Researcher: The surface this binder covers is a patch of strands and loops with two characters: greasy leucines, an isoleucine and a proline in one part, and polar or acidic residues in the other. The target is the copper amine oxidase-like N-terminal domain-containing protein from unclassified Gloeobacterales, perhaps one domain of it.
Target sequence: MAEPTAVASEPVILLDVTMTDGQPYVSLMDVANRLKAKLEVLAEERVVRLIYGDLQASIGENALLSVNQQLVLLSIPPYWSKDEMFVPLDAVQKIFYADIRWRIQTRQVVFLLPRRLGAER
The binder is a 63-residue minibinder that meets the patch with two helices.
Starting binder sequence: SEELRELLEGLRKLAEWIERRIRYLKENREDYSREEYEERLERRQNQLRAIRKDMRRIERAMQ

Here is the predicted structure of the unmutated complex.
Amino acid sequence: MAEPTAVASEPVILLDVTMTDGQPYVSLMDVANRLKAKLEVLAEERVVRLIYGDLQASIGENALLSVNQQLVLLSIPPYWSKDEMFVPLDAVQKIFYADIRWRIQTRQVVFLLPRRLGAER
Amino acid sequence: SEELRELLEGLRKLAEWIERRIRYLKENREDYSREEYEERLERRQNQLRAIRKDMRRIERAMQ
Repeated sequence: MAEPTAVASEPVILLDVTMTDGQPYVSLMDVANRLKAKLEVLAEERVVRLIYGDLQASIGENALLSVNQQLVLLSIPPYWSKDEMFVPLDAVQKIFYADIRWRIQTRQVVFLLPRRLGAER
Repeated sequence: SEELRELLEGLRKLAEWIERRIRYLKENREDYSREEYEERLERRQNQLRAIRKDMRRIERAMQ
């Protein structure tokens, strides 16, 4: 009797979605906690730098995201609330080159990271 | 440069979208508590200010 073959897993992070003014956001702190990424908070400037291995991103309330010194435009701007940054879903996509899957029943989003980022130390 | 023009156009469209969100918020003020309305309005105004600042930076760089 053979055990079912385990499916090879993609590196995955599951995040709660906050609906703010009708738009989906995730907590950047929540992202960092799940990935064990480092956040450097520049509170006076309302900017957060995220560091994850070789990835460095700078996130402010404007829609221009800097990822490894490349500028990309977000679909909606992040916002600052109570000493943390909330980012639109495409910010996580563009920082980590991730795919998105909605879990509507639990109001969560699943980000599928490239194996290179998720597997590397 | 063409990359800067594309960024500027994207920022312009986003600024217009935020302006529409602010207008919607003002037109539907009664749907929100005073505190919620003020928080949402401030958030959008901060975002719009930051986007317009970036637009000016890019326009100067394109000069």
What does each helix do there?

Modeller: Everything said here about structure or binding is computed, not measured. In the starting model, the binder's helix 1 lays Leu11 on the target's Leu64 and Leu73, Leu14 on Ile76 and Pro77, and Trp17 on Gln23 and Ile76. Helix 2 is more polar: the binder's Arg40 and Arg44 form salt bridges with the target's Asp21, Gln47 hydrogen-bonds to the backbone of Pro77, and Asp54 hydrogen-bonds to Asn62.

Researcher: Take I18V first. Ile18 sits on helix 1 and rests against the target's Pro77. Does the variant bind the target more tightly than the parent does?

Modeller: Yes, more tightly, according to the prediction, so I18V becomes the parent. The shorter Val18 only grazes Pro77, but Trp17 now reaches that proline and Leu14 reaches Leu73. Perhaps the smaller side chain gives its neighbours room to settle. Some contacts go the other way: Leu11 loses Leu64, and Arg43 loses Thr20.

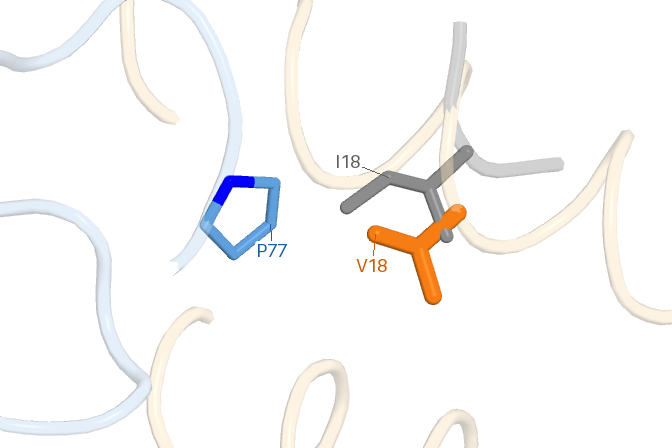
I18V beside the target's Pro77, with the old side chain in gray, the new one in orange and the target's residues in blue. The close-ups each come from a single predicted structure, whose polar contacts are dashed; the text follows the consensus of the predictions, so the two can differ.

Researcher: Next is a pair, L11D with E39K. Leu11 lies on the target's Leu73 from helix 1, while Glu39, on helix 2, makes only slight contact with Ser81. How do these substitutions alter the way the binder recognises the target?

Modeller: Recognition worsens greatly in the model, and the parent stays. No reliable placement of the variant emerges, so there are no new contacts to read. A charged aspartate is a poor match for a leucine surface, which may be part of the reason. The two substitutions arrive together, though, so the loss can't be pinned on either.

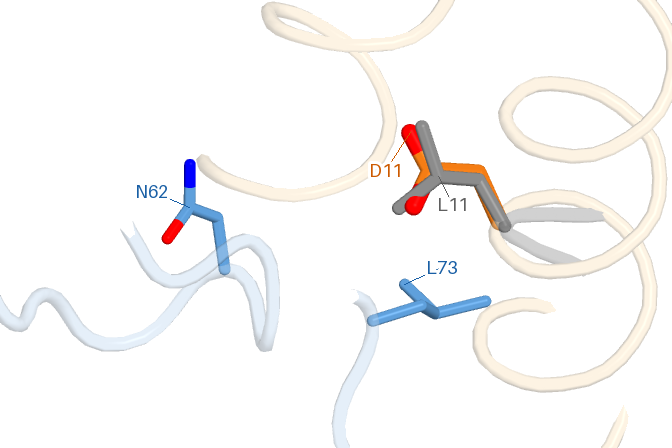
L11D laid onto the earlier design's pose, near the target's Asn62 and Leu73.

Researcher: Now L14W and I51V together. Leu14 packs against the target's Leu73 from helix 1; Ile51, on helix 2, covers Asn62 and Pro77. Is this variant a weaker or stronger partner for the target?

Modeller: Weaker, it appears, and by a wide margin in the prediction; the parent is unchanged. The model can't dock this variant with any certainty. Tryptophan is much bulkier than leucine and may not fit where Leu14 sits, whereas I51V merely trims a side chain. That is a suspicion about L14W, since this variant doesn't test the two separately.

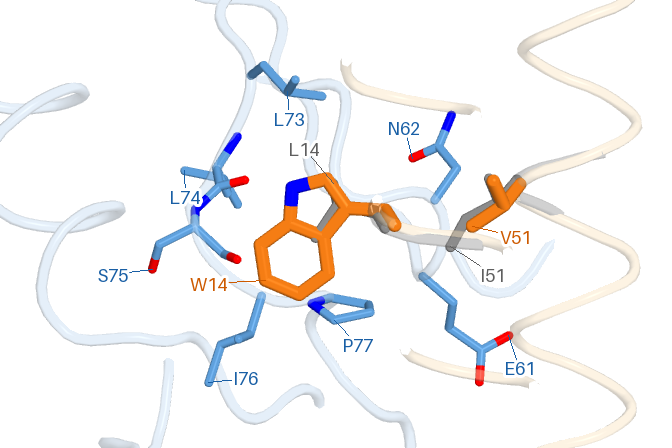
L14W and I51V laid onto the earlier design's pose, with target residues including Asn62, Leu73, Ile76 and Pro77.

Researcher: Then A50E with A61M, both on helix 2. Ala50 touches the target's Glu61 and Asn62, and Ala61 has no lasting contact with the target. Is the variant a poorer binder than the parent?

Modeller: No, it is predicted to be a better binder, and both substitutions are carried forward. Glu50 keeps Asn62 but no longer packs on Glu61, which carries the same charge. Met61 gains a contact with the target's Leu71, where a long, greasy side chain seems at home. Arg43 also picks up Thr20 and a salt bridge with Asp21. The model doesn't say how much each substitution contributes.

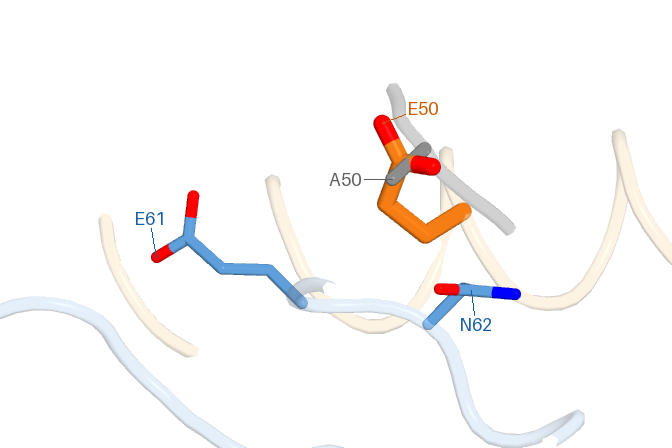
A50E facing the target's Glu61 and Asn62.

Researcher: Consider Q47I with R57Q, again on helix 2. Gln47 packs on the target's Pro77, and Arg57 lightly brushes Leu64. What's the likely effect?

Modeller: Likely a large loss in binding, so the parent remains as it was. The predicted complex is too uncertain to yield contacts. Isoleucine could in principle sit against a proline, but it gives up glutamine's ability to hydrogen-bond, and that may matter at this position. R57Q removes a positive charge at the same time, so the cause stays open.

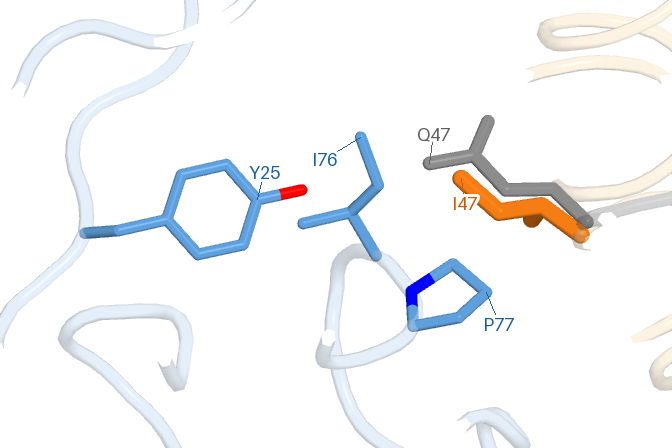
Q47I laid onto the earlier design's pose, near the target's Tyr25, Ile76 and Pro77.

Researcher: R44L stands alone. Arg44, on helix 2, hydrogen-bonds to the backbone of the target's Asp21 and to Gln23. Does the variant bind more tightly than the parent?

Modeller: No, less tightly, the model suggests, and Arg44 is kept. Leu44 retains only a faint touch on Asp21, and both hydrogen bonds are gone. Leucine can neither make such bonds nor answer the aspartate's negative charge, which probably explains the drop. Gln47 gains a hydrogen bond to the backbone of Pro77, apparently not enough to compensate.

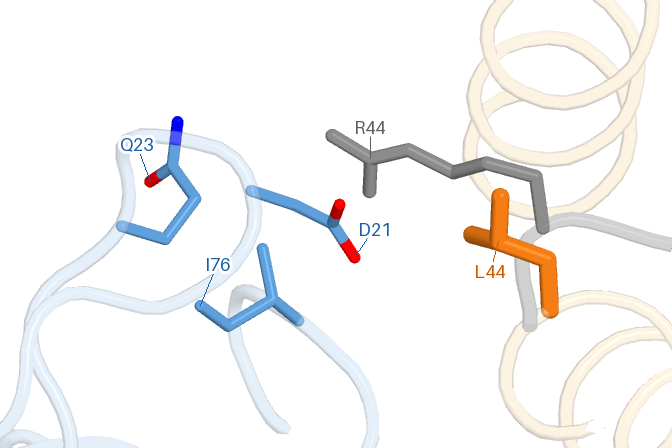
R44L near the target's Asp21, Gln23 and Ile76.

Researcher: The next pair spans both helices: W17R and D54E. Trp17 covers the target's Gln23 and Ile76. Asp54 packs on Asn62 and Leu64, and it hydrogen-bonds to Asn62 and to the backbone of Ala63 and Leu64. How does the variant alter recognition of the target?

Modeller: Recognition worsens markedly in the prediction, and the parent holds. Arg17 swaps the broad contact of tryptophan for a hydrogen bond to the backbone of Ser75. Glu54 still packs on Asn62 and Leu64 but loses all the hydrogen bonds, although it carries the same charge as aspartate; its extra length may be what disturbs them. Either change could be costly, and their shares can't be separated.

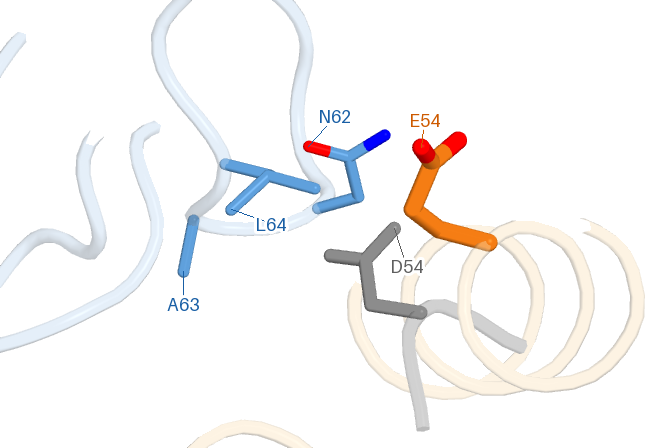
D54E beside the target's Asn62, Ala63 and Leu64.

Researcher: I58L is a subtle one. Ile58, on helix 2, packs on the target's Leu64, and leucine has the same number of carbons. Is the variant a weaker or stronger partner?

Modeller: Weaker, it appears from the prediction, so Ile58 stays. Leu58 packs on the same Leu64, so the contacts don't explain the result. The two side chains differ only in where they branch, and the shape may matter here, but that is a guess.

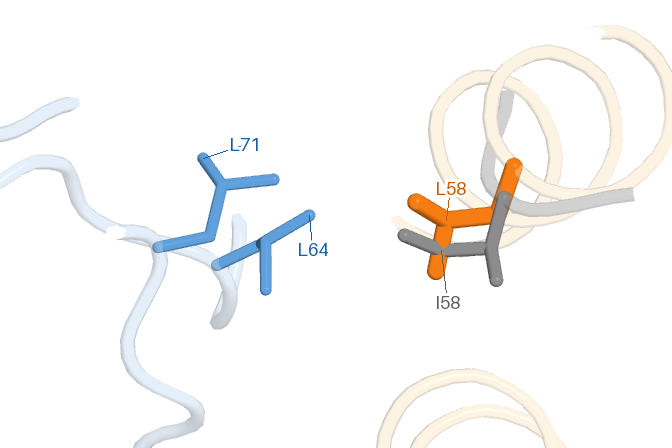
I58L against the target's Leu64 and Leu71.

Researcher: I51V returns, this time with R21K. Ile51 now packs on the target's Pro77, and Arg21, on helix 1, has no steady contact with the target. Is this variant a poorer binder than the parent?

Modeller: No, a better binder, by the model's reckoning, and the pair joins the parent. The contacts offer little explanation: Val51 touches Pro77 more lightly than Ile51 did, and Lys21 stays as detached from the target as Arg21 was. It does show that I51V can be accommodated, which makes L14W the likelier culprit in the earlier pair.

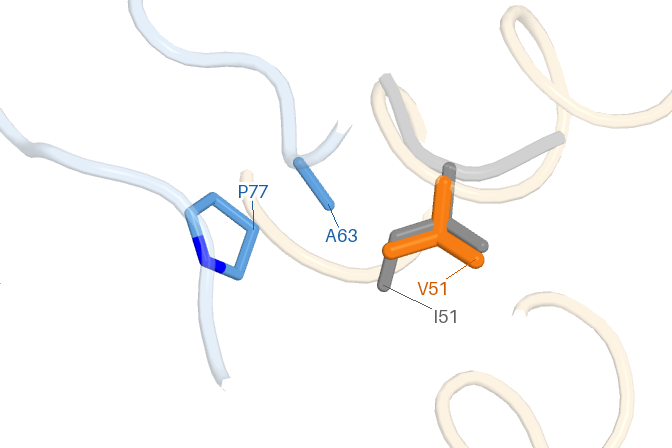
I51V near the target's Ala63 and Pro77.

Researcher: Next, N46H and E50M on helix 2. Asn46 has no steady target contact, while Glu50 packs on the target's Glu61 and Asn62. What's the likely effect?

Modeller: Likely a gain in binding, so this variant becomes the parent. His46 forms a hydrogen bond to Glu61, and Met50 packs on that same residue. Replacing Glu50 also removes a negative charge from beside the target's own glutamate, a plausible source of relief. The contacts with Asn62 and between Leu14 and Ser75 are lost, and the benefit can't be divided between the two substitutions.

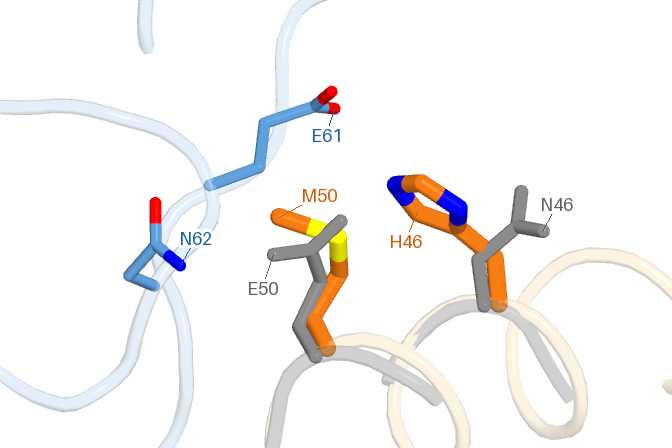
N46H and E50M around the target's Glu61 and Asn62.

Researcher: R43F changes one residue on helix 2. Arg43 packs on the target's Thr20 and makes a salt bridge with Asp21. Does the variant bind more tightly than the parent?

Modeller: No, just as tightly, as far as the prediction can tell, so the parent keeps Arg43. Phe43 packs on Thr20 and Tyr79, offering an aromatic surface in place of a charge. The salt bridge to Asp21 isn't lost to the interface, because the neighbouring Arg44 takes it up. That exchange may be why the result comes out level.

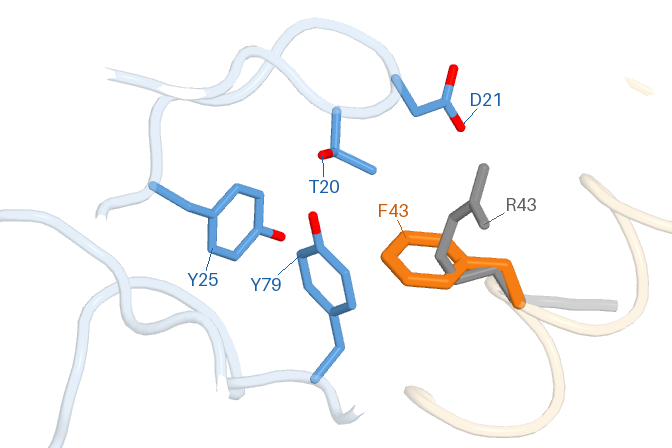
R43F among the target's Thr20, Asp21, Tyr25 and Tyr79.

Researcher: L11S and R40E come together. Leu11 packs on the target's Leu64 and Leu73, and Arg40 makes a salt bridge with Asp21. How does this variant alter recognition?

Modeller: Recognition is essentially unchanged in the model, and the parent stands. That is surprising from the contacts alone: Ser11 scarcely reaches Leu73, and Glu40 places a negative charge close to Asp21's. Leu14 gains Ser75 and Met50 gains Asn62, which may offset some of the cost, but the contacts don't fully account for a level result.

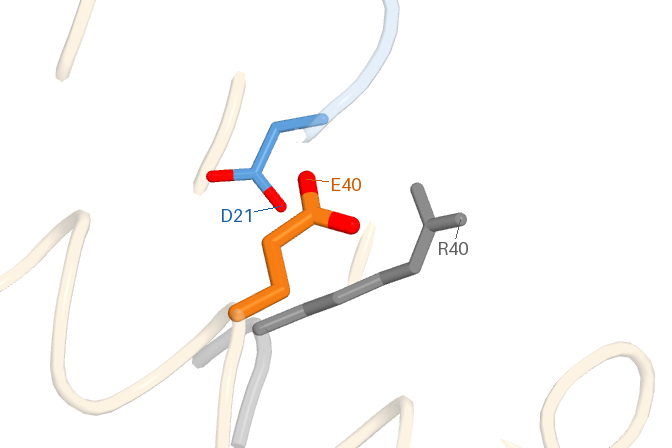
R40E close to the target's Asp21.

Researcher: Now L7W with D54L. Leu7, on helix 1, packs on the target's Leu71; Asp54 still has its packing and hydrogen bonds around Asn62, Ala63 and Leu64. Is the variant a weaker or stronger partner?

Modeller: Weaker, it appears, and heavily so in the prediction; the parent is retained. No trustworthy arrangement of the two proteins comes out. Leucine can't replace the hydrogen bonds Asp54 makes, which may contribute, but the bulky Trp7 is an equally open suspect.

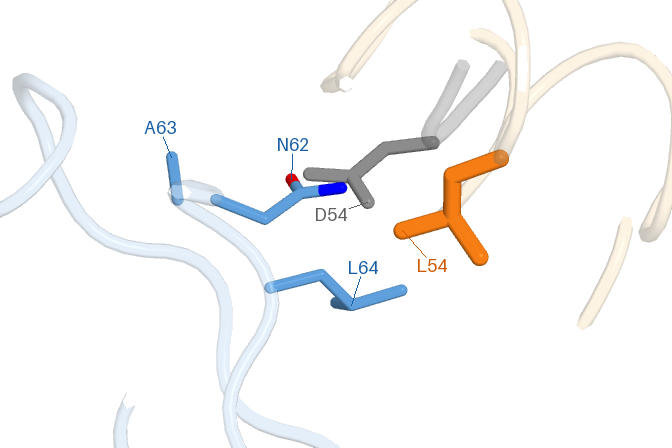
D54L beside the target's Asn62, Ala63 and Leu64.

Researcher: G10Y and M50L are next. Gly10, on helix 1, comes only just within reach of the target's Leu73, and Met50 packs on Glu61. Is this variant a poorer binder than the parent?

Modeller: Yes, a far poorer binder, the model predicts, so the parent is untouched. Its position on the target can't be modelled with confidence. Putting a large tyrosine where glycine has no side chain at all could crowd the interface; M50L looks milder. Still, nothing here isolates one from the other.

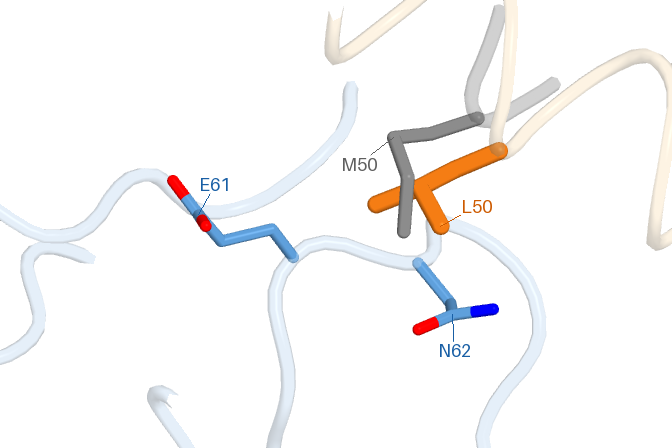
M50L near the target's Glu61 and Asn62.

Researcher: R43F comes back, paired with D54G. Arg43 has its contacts with the target's Thr20 and Asp21, and Asp54 its hydrogen bonds and packing. What's the likely effect?

Modeller: Likely a loss in binding, and the parent stays. Phe43 again packs on Thr20 and Tyr79, with Arg44 again bridging to Asp21. Gly54 has only a trace of contact with Leu64. Since R43F alone comes out level on this same parent, the loss points to D54G, probably because glycine has no side chain to make those hydrogen bonds.

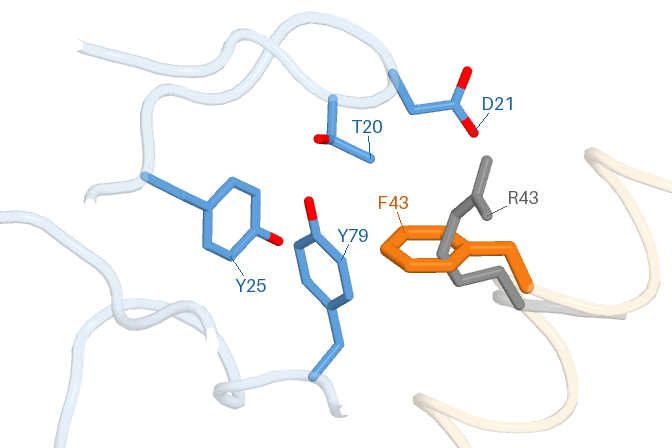
R43F among the target's Thr20, Asp21, Tyr25 and Tyr79.

Researcher: And R40K with D54F? Arg40 has its salt bridge with the target's Asp21, and Asp54 the same contacts as before. Does the variant bind more tightly than the parent?

Modeller: No, far less tightly, on the computed evidence, and the parent is kept. The model gives no dependable pose. R40K preserves the positive charge, whereas D54F replaces a small acid with a large aromatic that can't make its hydrogen bonds. That makes D54F the likelier cause, though the pair leaves room for doubt.

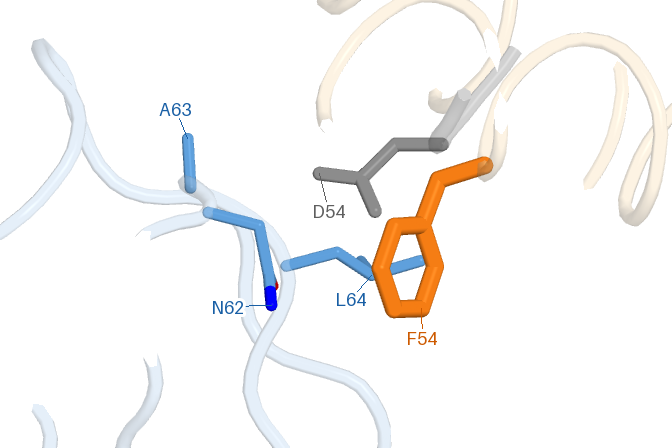
D54F beside the target's Asn62, Ala63 and Leu64.

Researcher: Which design is the overall best, then?

Modeller: The parent that includes N46H and E50M. Relative to the start it carries I18V, R21K, N46H, A50M, I51V and A61M, and it is predicted to bind far better.
Final binder sequence: SEELRELLEGLRKLAEWVERKIRYLKENREDYSREEYEERLERRQHQLRMVRKDMRRIERMMQ

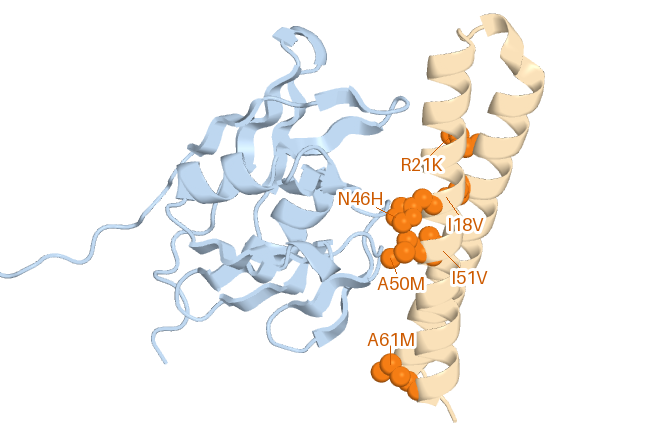
The whole final complex, with the target in pale blue, the binder in pale orange and the side chains that differ from the start as orange spheres.

Researcher: What does this target want from a binder?

Modeller: The predictions favor a greasy helix 1 and a helix 2 that mixes polar and greasy contacts. On helix 1, Leu7, Leu11, Leu14 and Trp17 cover the target's Leu71, Leu64, Leu73, Ile76 and Gln23. Large or charged replacements there coincide with heavy predicted losses, always in pairs. Leu11 is less strict than it looks, since serine is tolerated alongside R40E. Val18 is preferred to isoleucine.

On helix 2, keep Asp54: glutamate, leucine, glycine and phenylalanine all come with losses, and the glycine case is the clearest. Keep Arg44 for Asp21, and Ile58 over leucine against Leu64. Position 43 accepts arginine or phenylalanine. Arg40's salt bridge looks sensible but may not be essential. Gln47 is best left alone, though its only test is a paired one.

Researcher: And the positions that change along the way?

Modeller: Methionine suits position 61, near Leu71, and position 50, near Glu61, while His46 adds a hydrogen bond to that glutamate. Each arrives with a partner, so their separate value is uncertain, as is that of Val51 with Lys21. What to avoid, on these predictions, is losing Asp54's hydrogen bonds, taking the positive charge from position 44, or forcing bulk into the tightly packed part of helix 1.